# Reshaping a minibinder against an AIG2-like protein

The target is a gamma-glutamylcyclotransferase AIG2-like domain-containing protein from Pseudonocardiaceae, possibly a single domain of it.

Target sequence: MAGVSDRIAVYGTLQHGATAWQLLAPLVVGPAVPTWLPGALYDTANGYPALKLGEDSRVPAQVFRLHDPERAWPVLDEYEGPEYERRRIELDGEPCWVYAWRGPVSGMSPLPHGWP

Starting minibinder, 90 residues: SELEEILERNSPKAEKIKEFAKEFGENGKLKKALAKLDEPSDYPNFIKAVAKSRRKLKELFPYFSPEERKKLQDELIKAGIKEYEKRKSQ

This is the structural model for those sequences.
């Protein structure tokens, strides 16, 4: 029971109001909950951002609950692909999952105010 | 449209946009593949098709500016969403 989360944090193109929202919408229930992720965000220059988790900064994000997490996680893993790793973090005392960039961010421009 | 103007110039970039249109346009391979899914509500297979198309699109990125890469990715996602919604309503 503890350790299985149905919460996803999104910070880029999958956010409500962003260009890929309609891909996430069928997988979630309830409203977006605005939040801050511990880390920094970078522009990959490919139309999507790279998140590096950390404690020195924060990234604006949205938290959603997945309707059917056992079916949703494999789908989201396939969509995000090998450039990202699904990481477990703690937000407001509860588990939450987020896709964090695996590779280096050298050469990428920082996004100090989040994904536009 | 800006894409149509690029194609009229018959440049190397225009060749790559033609490749994009073959994969992701109104009569492209993505829409044809999505139309063959057995059930319109089979969302996992829809997302897998979109993900595969995104990986193919990234192979074209060296030919485009950052702004163009964003536009191409947005067009791919719009095409996928449009096809999914079309099948849902049939």
């Amino acid at each position: 029971m503890a350790g299985v989360s149905d919460r996803i944090a999104v910070y880029g193109t999958l956010q409500h109001g962003a260009t890929a929202w309609q891909l996430l919408a069928p997988l979630v229930v309830g409203p977006a909950v605005p939040t801050w992720l511990p880390g920094a965000l970078y522009d990959t220059a490919n139309g999507y951002p790279a998140l590096k988790l950390g404690e020195d900064s924060r990234v604006p994000a949205q938290v959603f609950r997945l309707h059917d997490p056992e079916r949703a996680w494999p789908v989201l893993d396939e969509y995000e692909g090998p450039e990202y790793e699904r990481r477990r973090i703690e937000l407001d005392g509860e588990p939450c999952w987020v896709y964090a960039w695996r590779g280096p961010v050298s050469g990428m421009s920082p996004l100090p105010h989040g994904w536009p | 449209s800006e894409l149509e103007e690029i194609l009229e110039r018959n440049s190397p970039k225009a060749e790559k946009i033609k490749e994009f249109a073959k994969e992701f346009g109104e009569n492209g391979k993505l829409k044809k593949a999505l139309a063959k899914l057995d059930e319109p509500s089979d969302y996992p297979n829809f997302i897998k098709a979109v993900a595969k198309s995104r990986r193919k699109l990234k192979e074209l990125f060296p030919y485009f500016s950052p702004e163009e890469r964003k536009k191409l990715q947005d067009e791919l996602i719009k095409a996928g969403i449009k096809e999914y919604e079309k099948r849902k309503s049939q």

The binder rests on the target through its fourth and fifth helices. Helix 4 begins over a hydrophobic patch of target Leu23, Pro26, Leu27 and Val75, then presents basic side chains to target Glu78, Tyr79 and Glu83. Helix 5 follows the target's Ala45–Tyr48 loop and continues toward its Thr19 and Leu23.

All structures and binding outcomes here are predictions, with no measurements behind them.

## Round 1: N27K and L37I

Binder Asn27, in helix 2, and Leu37, in a loop, have no lasting contact with the target. There is reason to expect that N27K with L37I leaves binding about the same. Neither replacement reaches the target, although binder Asp42 gains a salt bridge to target Arg71. The start remains the working design.

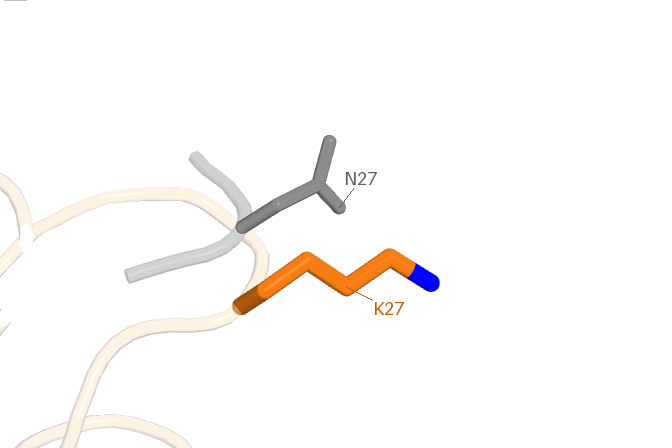
N27K, with no target residue near enough to draw; close-ups show old side chains gray, new ones orange and target residues blue. Each close-up shows one of several predicted models, with close polar atoms joined by dashes; the text follows the consensus of the predictions, so the two can differ.

## Round 2: Y43K and Q73K

Binder Tyr43, in helix 4, lies against target Pro26 and Leu27 and hydrogen-bonds to the Leu23 backbone. Binder Gln73, in helix 5, touches target Tyr48 and bonds to the Gly47 backbone. Provided both lysines are present, the predicted hold loosens sharply, so they are dropped. No reliable pose emerges; losing the ring over the hydrophobic patch may contribute.

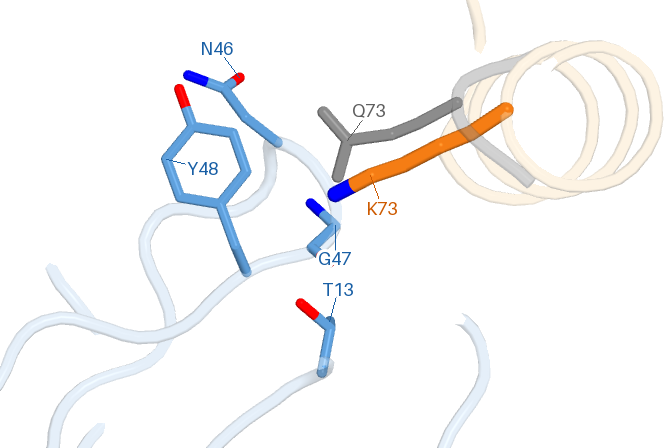
Q73K laid onto the earlier pose, near target Asn46, Gly47 and Tyr48.

## Round 3: P66F and R69Y

In helix 5, binder Pro66 touches target Ala45, while binder Arg69 hydrogen-bonds to that residue's backbone and to target Asn46. Applied to the working design, P66F with R69Y strongly disfavors modelled binding and is set aside. The binder cannot be placed with confidence. Two aromatic rings may crowd a loop that suits arginine's flexible hydrogen-bond donors.

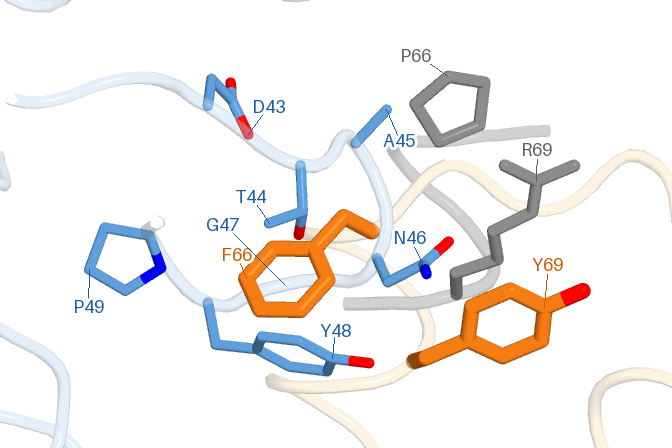
P66F and R69Y laid onto the earlier pose, along target Asp43 through Pro49.

## Round 4: Y43F and F61I

Binder Tyr43 bonds to the target's Leu23 backbone, and binder Phe61, at the far end of helix 4, leans on target Asn46. Engineered into the working design, Y43F and F61I greatly loosen predicted binding and are discarded. The pose becomes uncertain. The missing hydroxyl could be responsible, as could the missing ring at position 61.

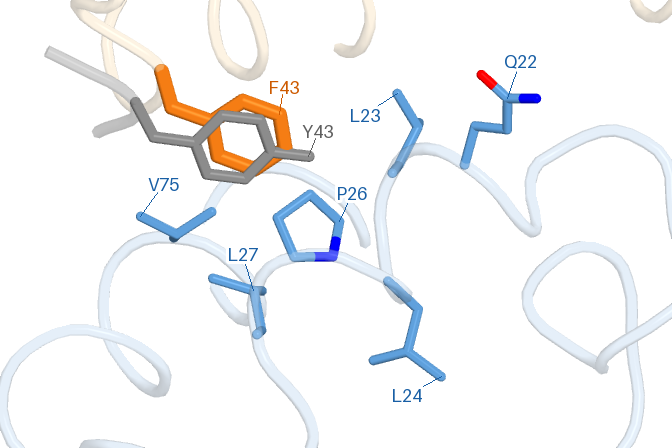
Y43F near target Leu23, Pro26 and Leu27.

## Round 5: R69N and I81S

Binder Arg69 holds target Ala45 and Asn46, and binder Ile81 covers target Gln22 and Leu23. R69N and I81S render the modelled binder far less sticky, and neither stays. No dependable pose results. These shorter, polar side chains plausibly weaken two separate footholds of helix 5.

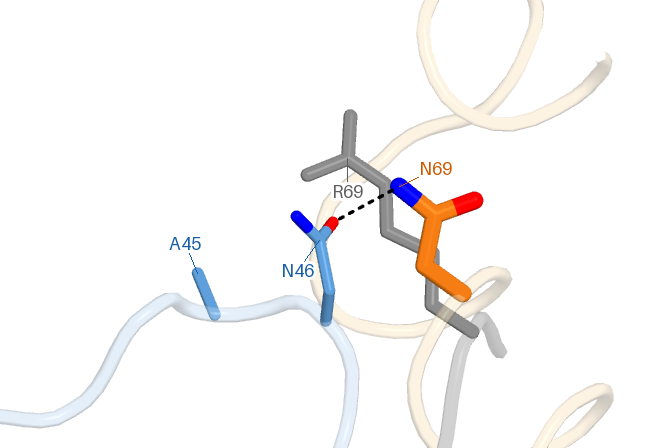
R69N beside target Ala45 and Asn46.

## Round 6: A14P and A35E

Binder Ala14, in a loop, and Ala35, in helix 3, sit outside the interface. The takeaway for A14P with A35E is that predicted binding holds roughly steady. Neither new residue engages the target, and binder Gln73 loses its bond to target Gly47 at little apparent cost. The working design is unchanged.

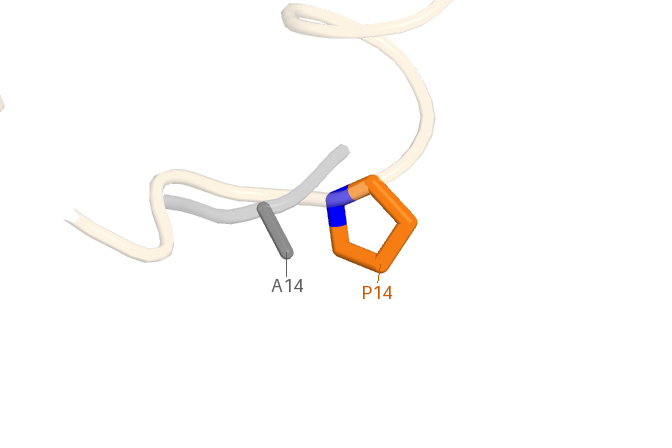
A14P with the old binder laid onto the new pose and no target residue near enough to draw.

## Round 7: K48F and F61E

On helix 4, binder Lys48 rests against target Glu78, and binder Phe61 against target Asn46. We can expect K48F with F61E to make binding much weaker, so the pair is left behind. There is no trustworthy pose, but both mutations make the helix less positive, which may suit this acidic surface poorly.

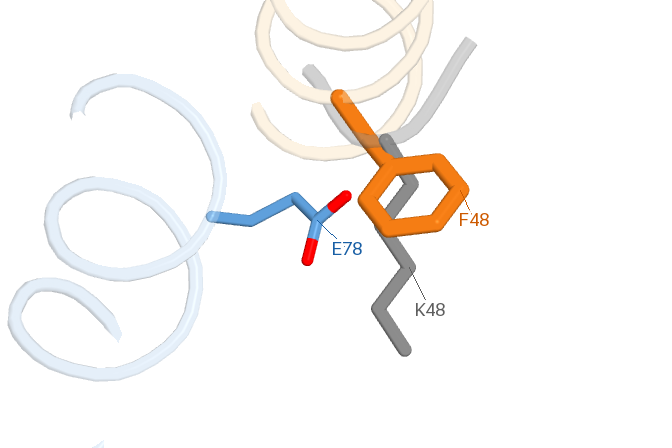
K48F beside target Glu78.

## Round 8: Y43R and P66E

Binder Tyr43 covers target Pro26 and Leu27, while binder Pro66 meets target Ala45. With Y43R and P66E present, the computed hold slackens greatly, and both are rejected. The placement is unresolved. As with lysine, a charged side chain at position 43 may be a poor substitute for the ring.

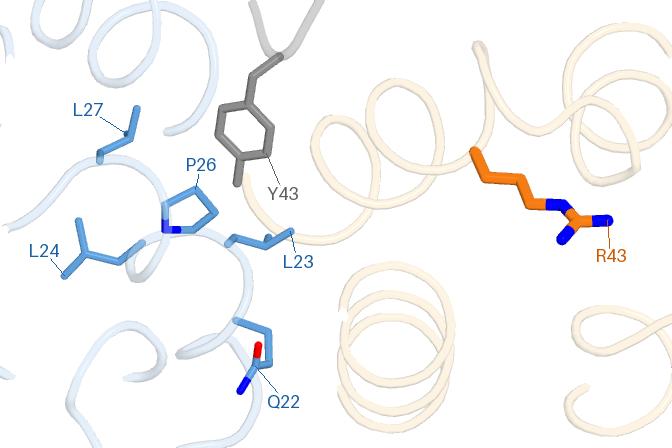
Y43R laid onto the earlier pose, near target Leu23, Pro26 and Leu27.

## Round 9: K58T and R69L

Binder Lys58, in helix 4, hydrogen-bonds to target Tyr48 and pairs with target Glu83; binder Arg69 bonds to the target's Ala45 and Asn46. Applied together, K58T and R69L heavily disfavor predicted binding and are not kept. No convincing pose appears, perhaps because neither replacement can reproduce those long polar links.

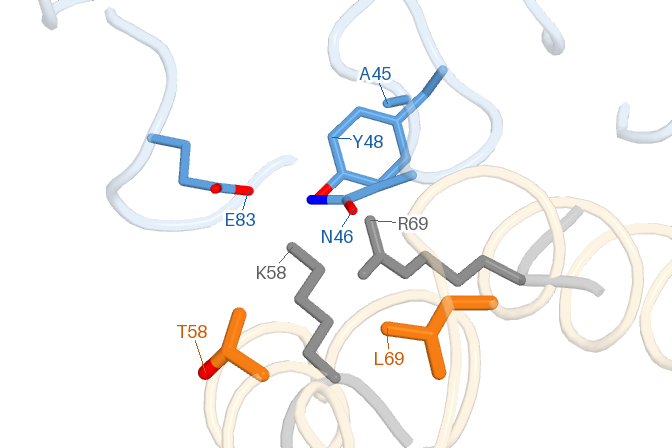
K58T and R69L laid onto the earlier pose, with target Ala45, Asn46, Tyr48 and Glu83.

## Round 10: Y43E and R54E

Binder Tyr43 sits on the hydrophobic patch, and binder Arg54, midway along helix 4, lies against target Tyr79 and bonds to its backbone. Built into the working design, Y43E and R54E severely loosen modelled binding and are dropped. The pose is unreliable, though repulsion from the target's glutamates is a reasonable suspicion.

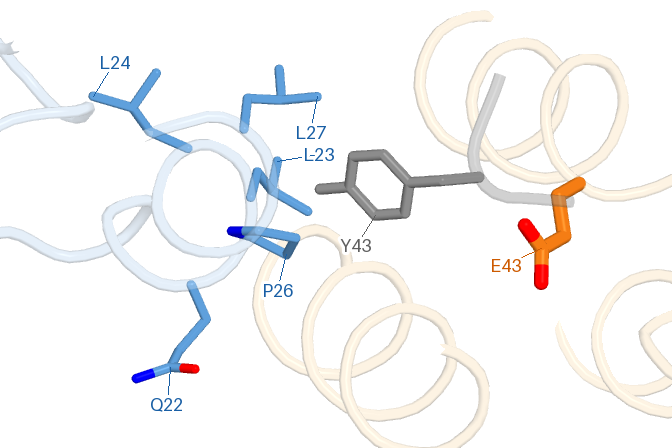
Y43E laid onto the earlier pose, near target Leu23, Pro26 and Leu27.

## Round 11: K58R and I77W

Binder Lys58 engages target Tyr48 and Glu83, while binder Ile77, in helix 5, fits against target Ala20 and Leu23. K58R and I77W leave the binder much less sticky in the prediction, so neither is retained. No clear pose survives. Since arginine preserves the charge, tryptophan's bulk is the more tempting explanation, but their effects cannot be separated.

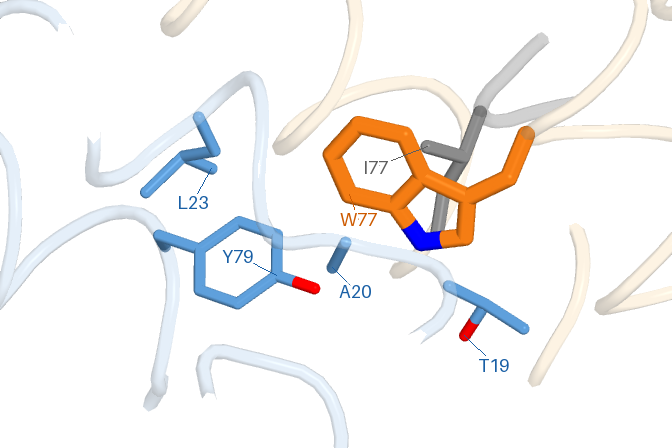
I77W among target Thr19, Ala20, Leu23 and Tyr79.

## Round 12: P44M and F61H

Near opposite ends of helix 4, binder Pro44 touches target Val75 and binder Phe61 touches target Asn46. The upshot for P44M with F61H is that predicted binding deteriorates, and the working design stands. Binder Met44 reaches target Pro74, Val75 and Glu78, but His61 has no stable partner. Binder Arg55 loses its salt bridge to target Glu78, and binder Lys58 releases target Tyr48. Those losses probably outweigh the added packing.

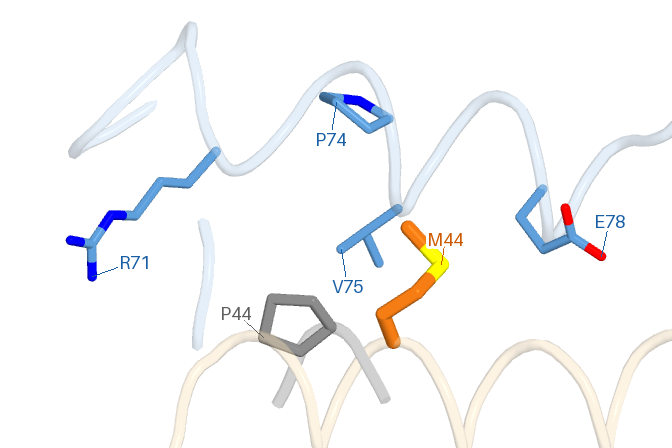
P44M near target Arg71, Pro74, Val75 and Glu78.

## Round 13: P12G and K48L

Binder Pro12, in helix 1, has no target partner, and binder Lys48 touches target Glu78 without a salt bridge. There is reason to expect stronger binding from P12G with K48L, and both enter the working design. Gly12 stays off the interface, while Leu48 spans target Val75 and Glu78, plausibly extending the hydrophobic contact. Binder Arg55 gains a bond to the target's Glu78 backbone, although hydrogen bonds to target Tyr48 and Gly47 disappear.

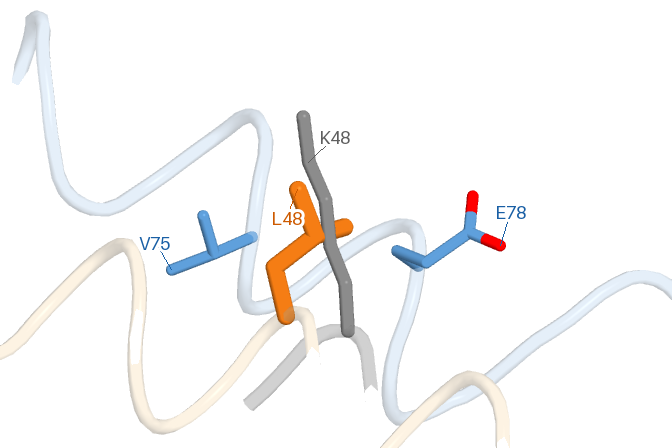
K48L beside target Val75 and Glu78.

## Round 14: R54Y and S89Q

Binder Arg54 bonds to the target's Tyr79 backbone, whereas binder Ser89, ending helix 5, has no steady partner. Provided R54Y and S89Q are present, the predicted grip loosens drastically, so both are discarded. The pose is indeterminate. Losing arginine's backbone bond seems the likelier cause, given where the two residues sit.

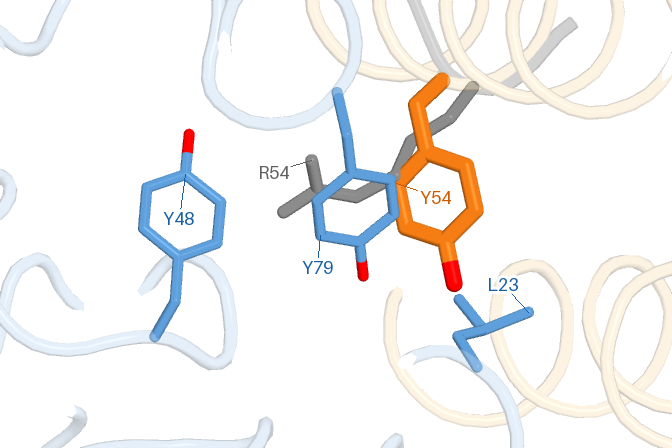
R54Y laid onto the earlier pose, near target Leu23, Tyr48 and Tyr79.

## Round 15: Q73N and G80A

Binder Gln73 now bonds to the target's Asn46 backbone and touches its Tyr48; binder Gly80, also in helix 5, makes no lasting contact. Applied to the working design, Q73N with G80A favors predicted binding and is carried forward. Asn73 keeps the backbone bond but leaves target Tyr48, which binder Phe61 picks up. Ala80 does not engage the target and may instead stabilize the helix.

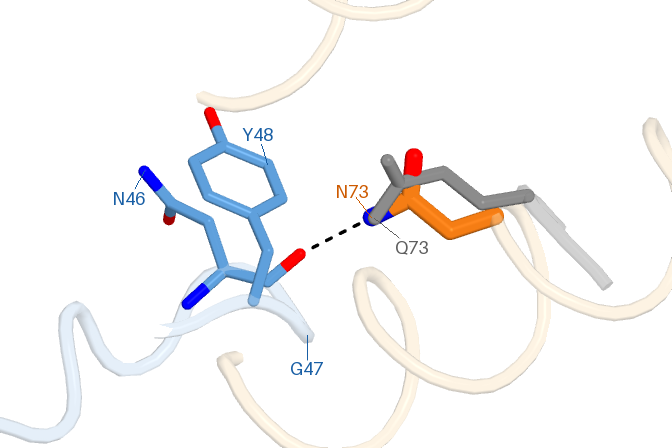
Q73N beside target Asn46, Gly47 and Tyr48.

## Round 16: R54L and R69V

Binder Arg54 and Arg69 hydrogen-bond to target Tyr79 and Asn46, respectively. Engineered in together, R54L and R69V greatly loosen computed binding and are set aside. Leu54 nestles against target Leu23 and Tyr79, but Val69 only grazes target Gly47. Binder Pro66 parts from target Ala45, and binder Ile77 from target Leu23. Nonpolar packing apparently cannot replace what the two arginines supply.

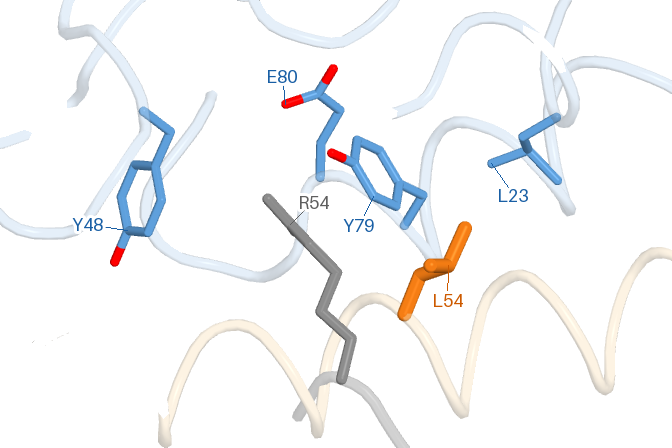
R54L among target Leu23, Tyr48, Tyr79 and Glu80.

## Round 17: F46Y and I47L

In helix 4, binder Phe46 touches target Leu23, and binder Ile47 touches target Leu23 and Val75. F46Y and I47L render the modelled binder stickier, and both are kept. Tyr46 loses steady target contact, while Leu47 meets target Leu27 and Val75. Binder Asn45 bonds to target Arg71, and binder Lys52 and Asn73 reach target Glu78 and Tyr48, respectively. A few other contacts lapse, suggesting that the helices settle into a slightly different fit.

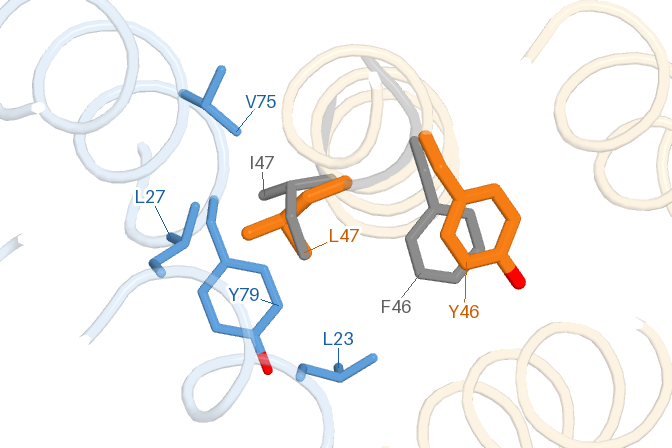
I47L and F46Y near target Leu23, Leu27, Val75 and Tyr79.

## What this target wants

The best design comes from round 17 and carries P12G, F46Y, I47L, K48L, Q73N and G80A. It is predicted to bind far better than the start, with a confidently modelled interface.

Final sequence: SELEEILERNSGKAEKIKEFAKEFGENGKLKKALAKLDEPSDYPNYLLAVAKSRRKLKELFPYFSPEERKKLNDELIKAAIKEYEKRKSQ

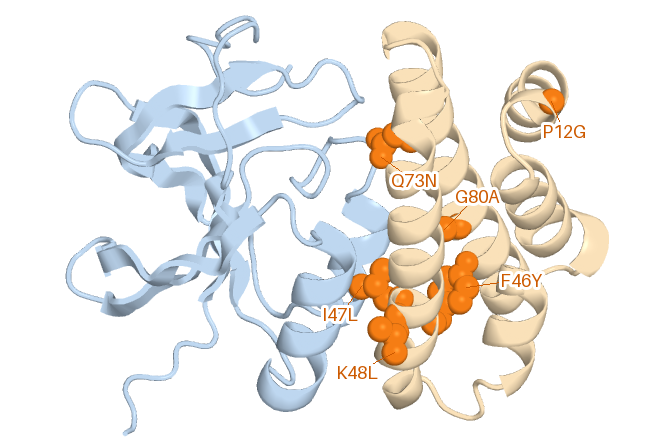
The final complex, with the target pale blue, the binder pale orange and side chains that differ from the start as orange spheres.

Because the mutations come in pairs, preferences at single positions remain inferences. Over the target's Leu23, Pro26, Leu27 and Val75, the predictions favor tyrosine at binder position 43 and leucines at 47 and 48. Along target Glu78, Tyr79 and Glu83, they favor long basic side chains, namely binder Arg54, Arg55 and Lys58. The target's Asn46–Tyr48 loop suits the binder's aromatic Phe61, long Arg69 and compact, polar Asn73, while binder Ile77 and Ile81 give aliphatic cover to target Ala20, Gln22 and Leu23.

The predictions argue against replacing binder Tyr43, Arg54, Phe61 or Arg69, since every pair that does so fares worse. More tentatively, they discourage new acidic residues on the contact face of helix 4, great bulk at position 77 and a small polar residue at 81.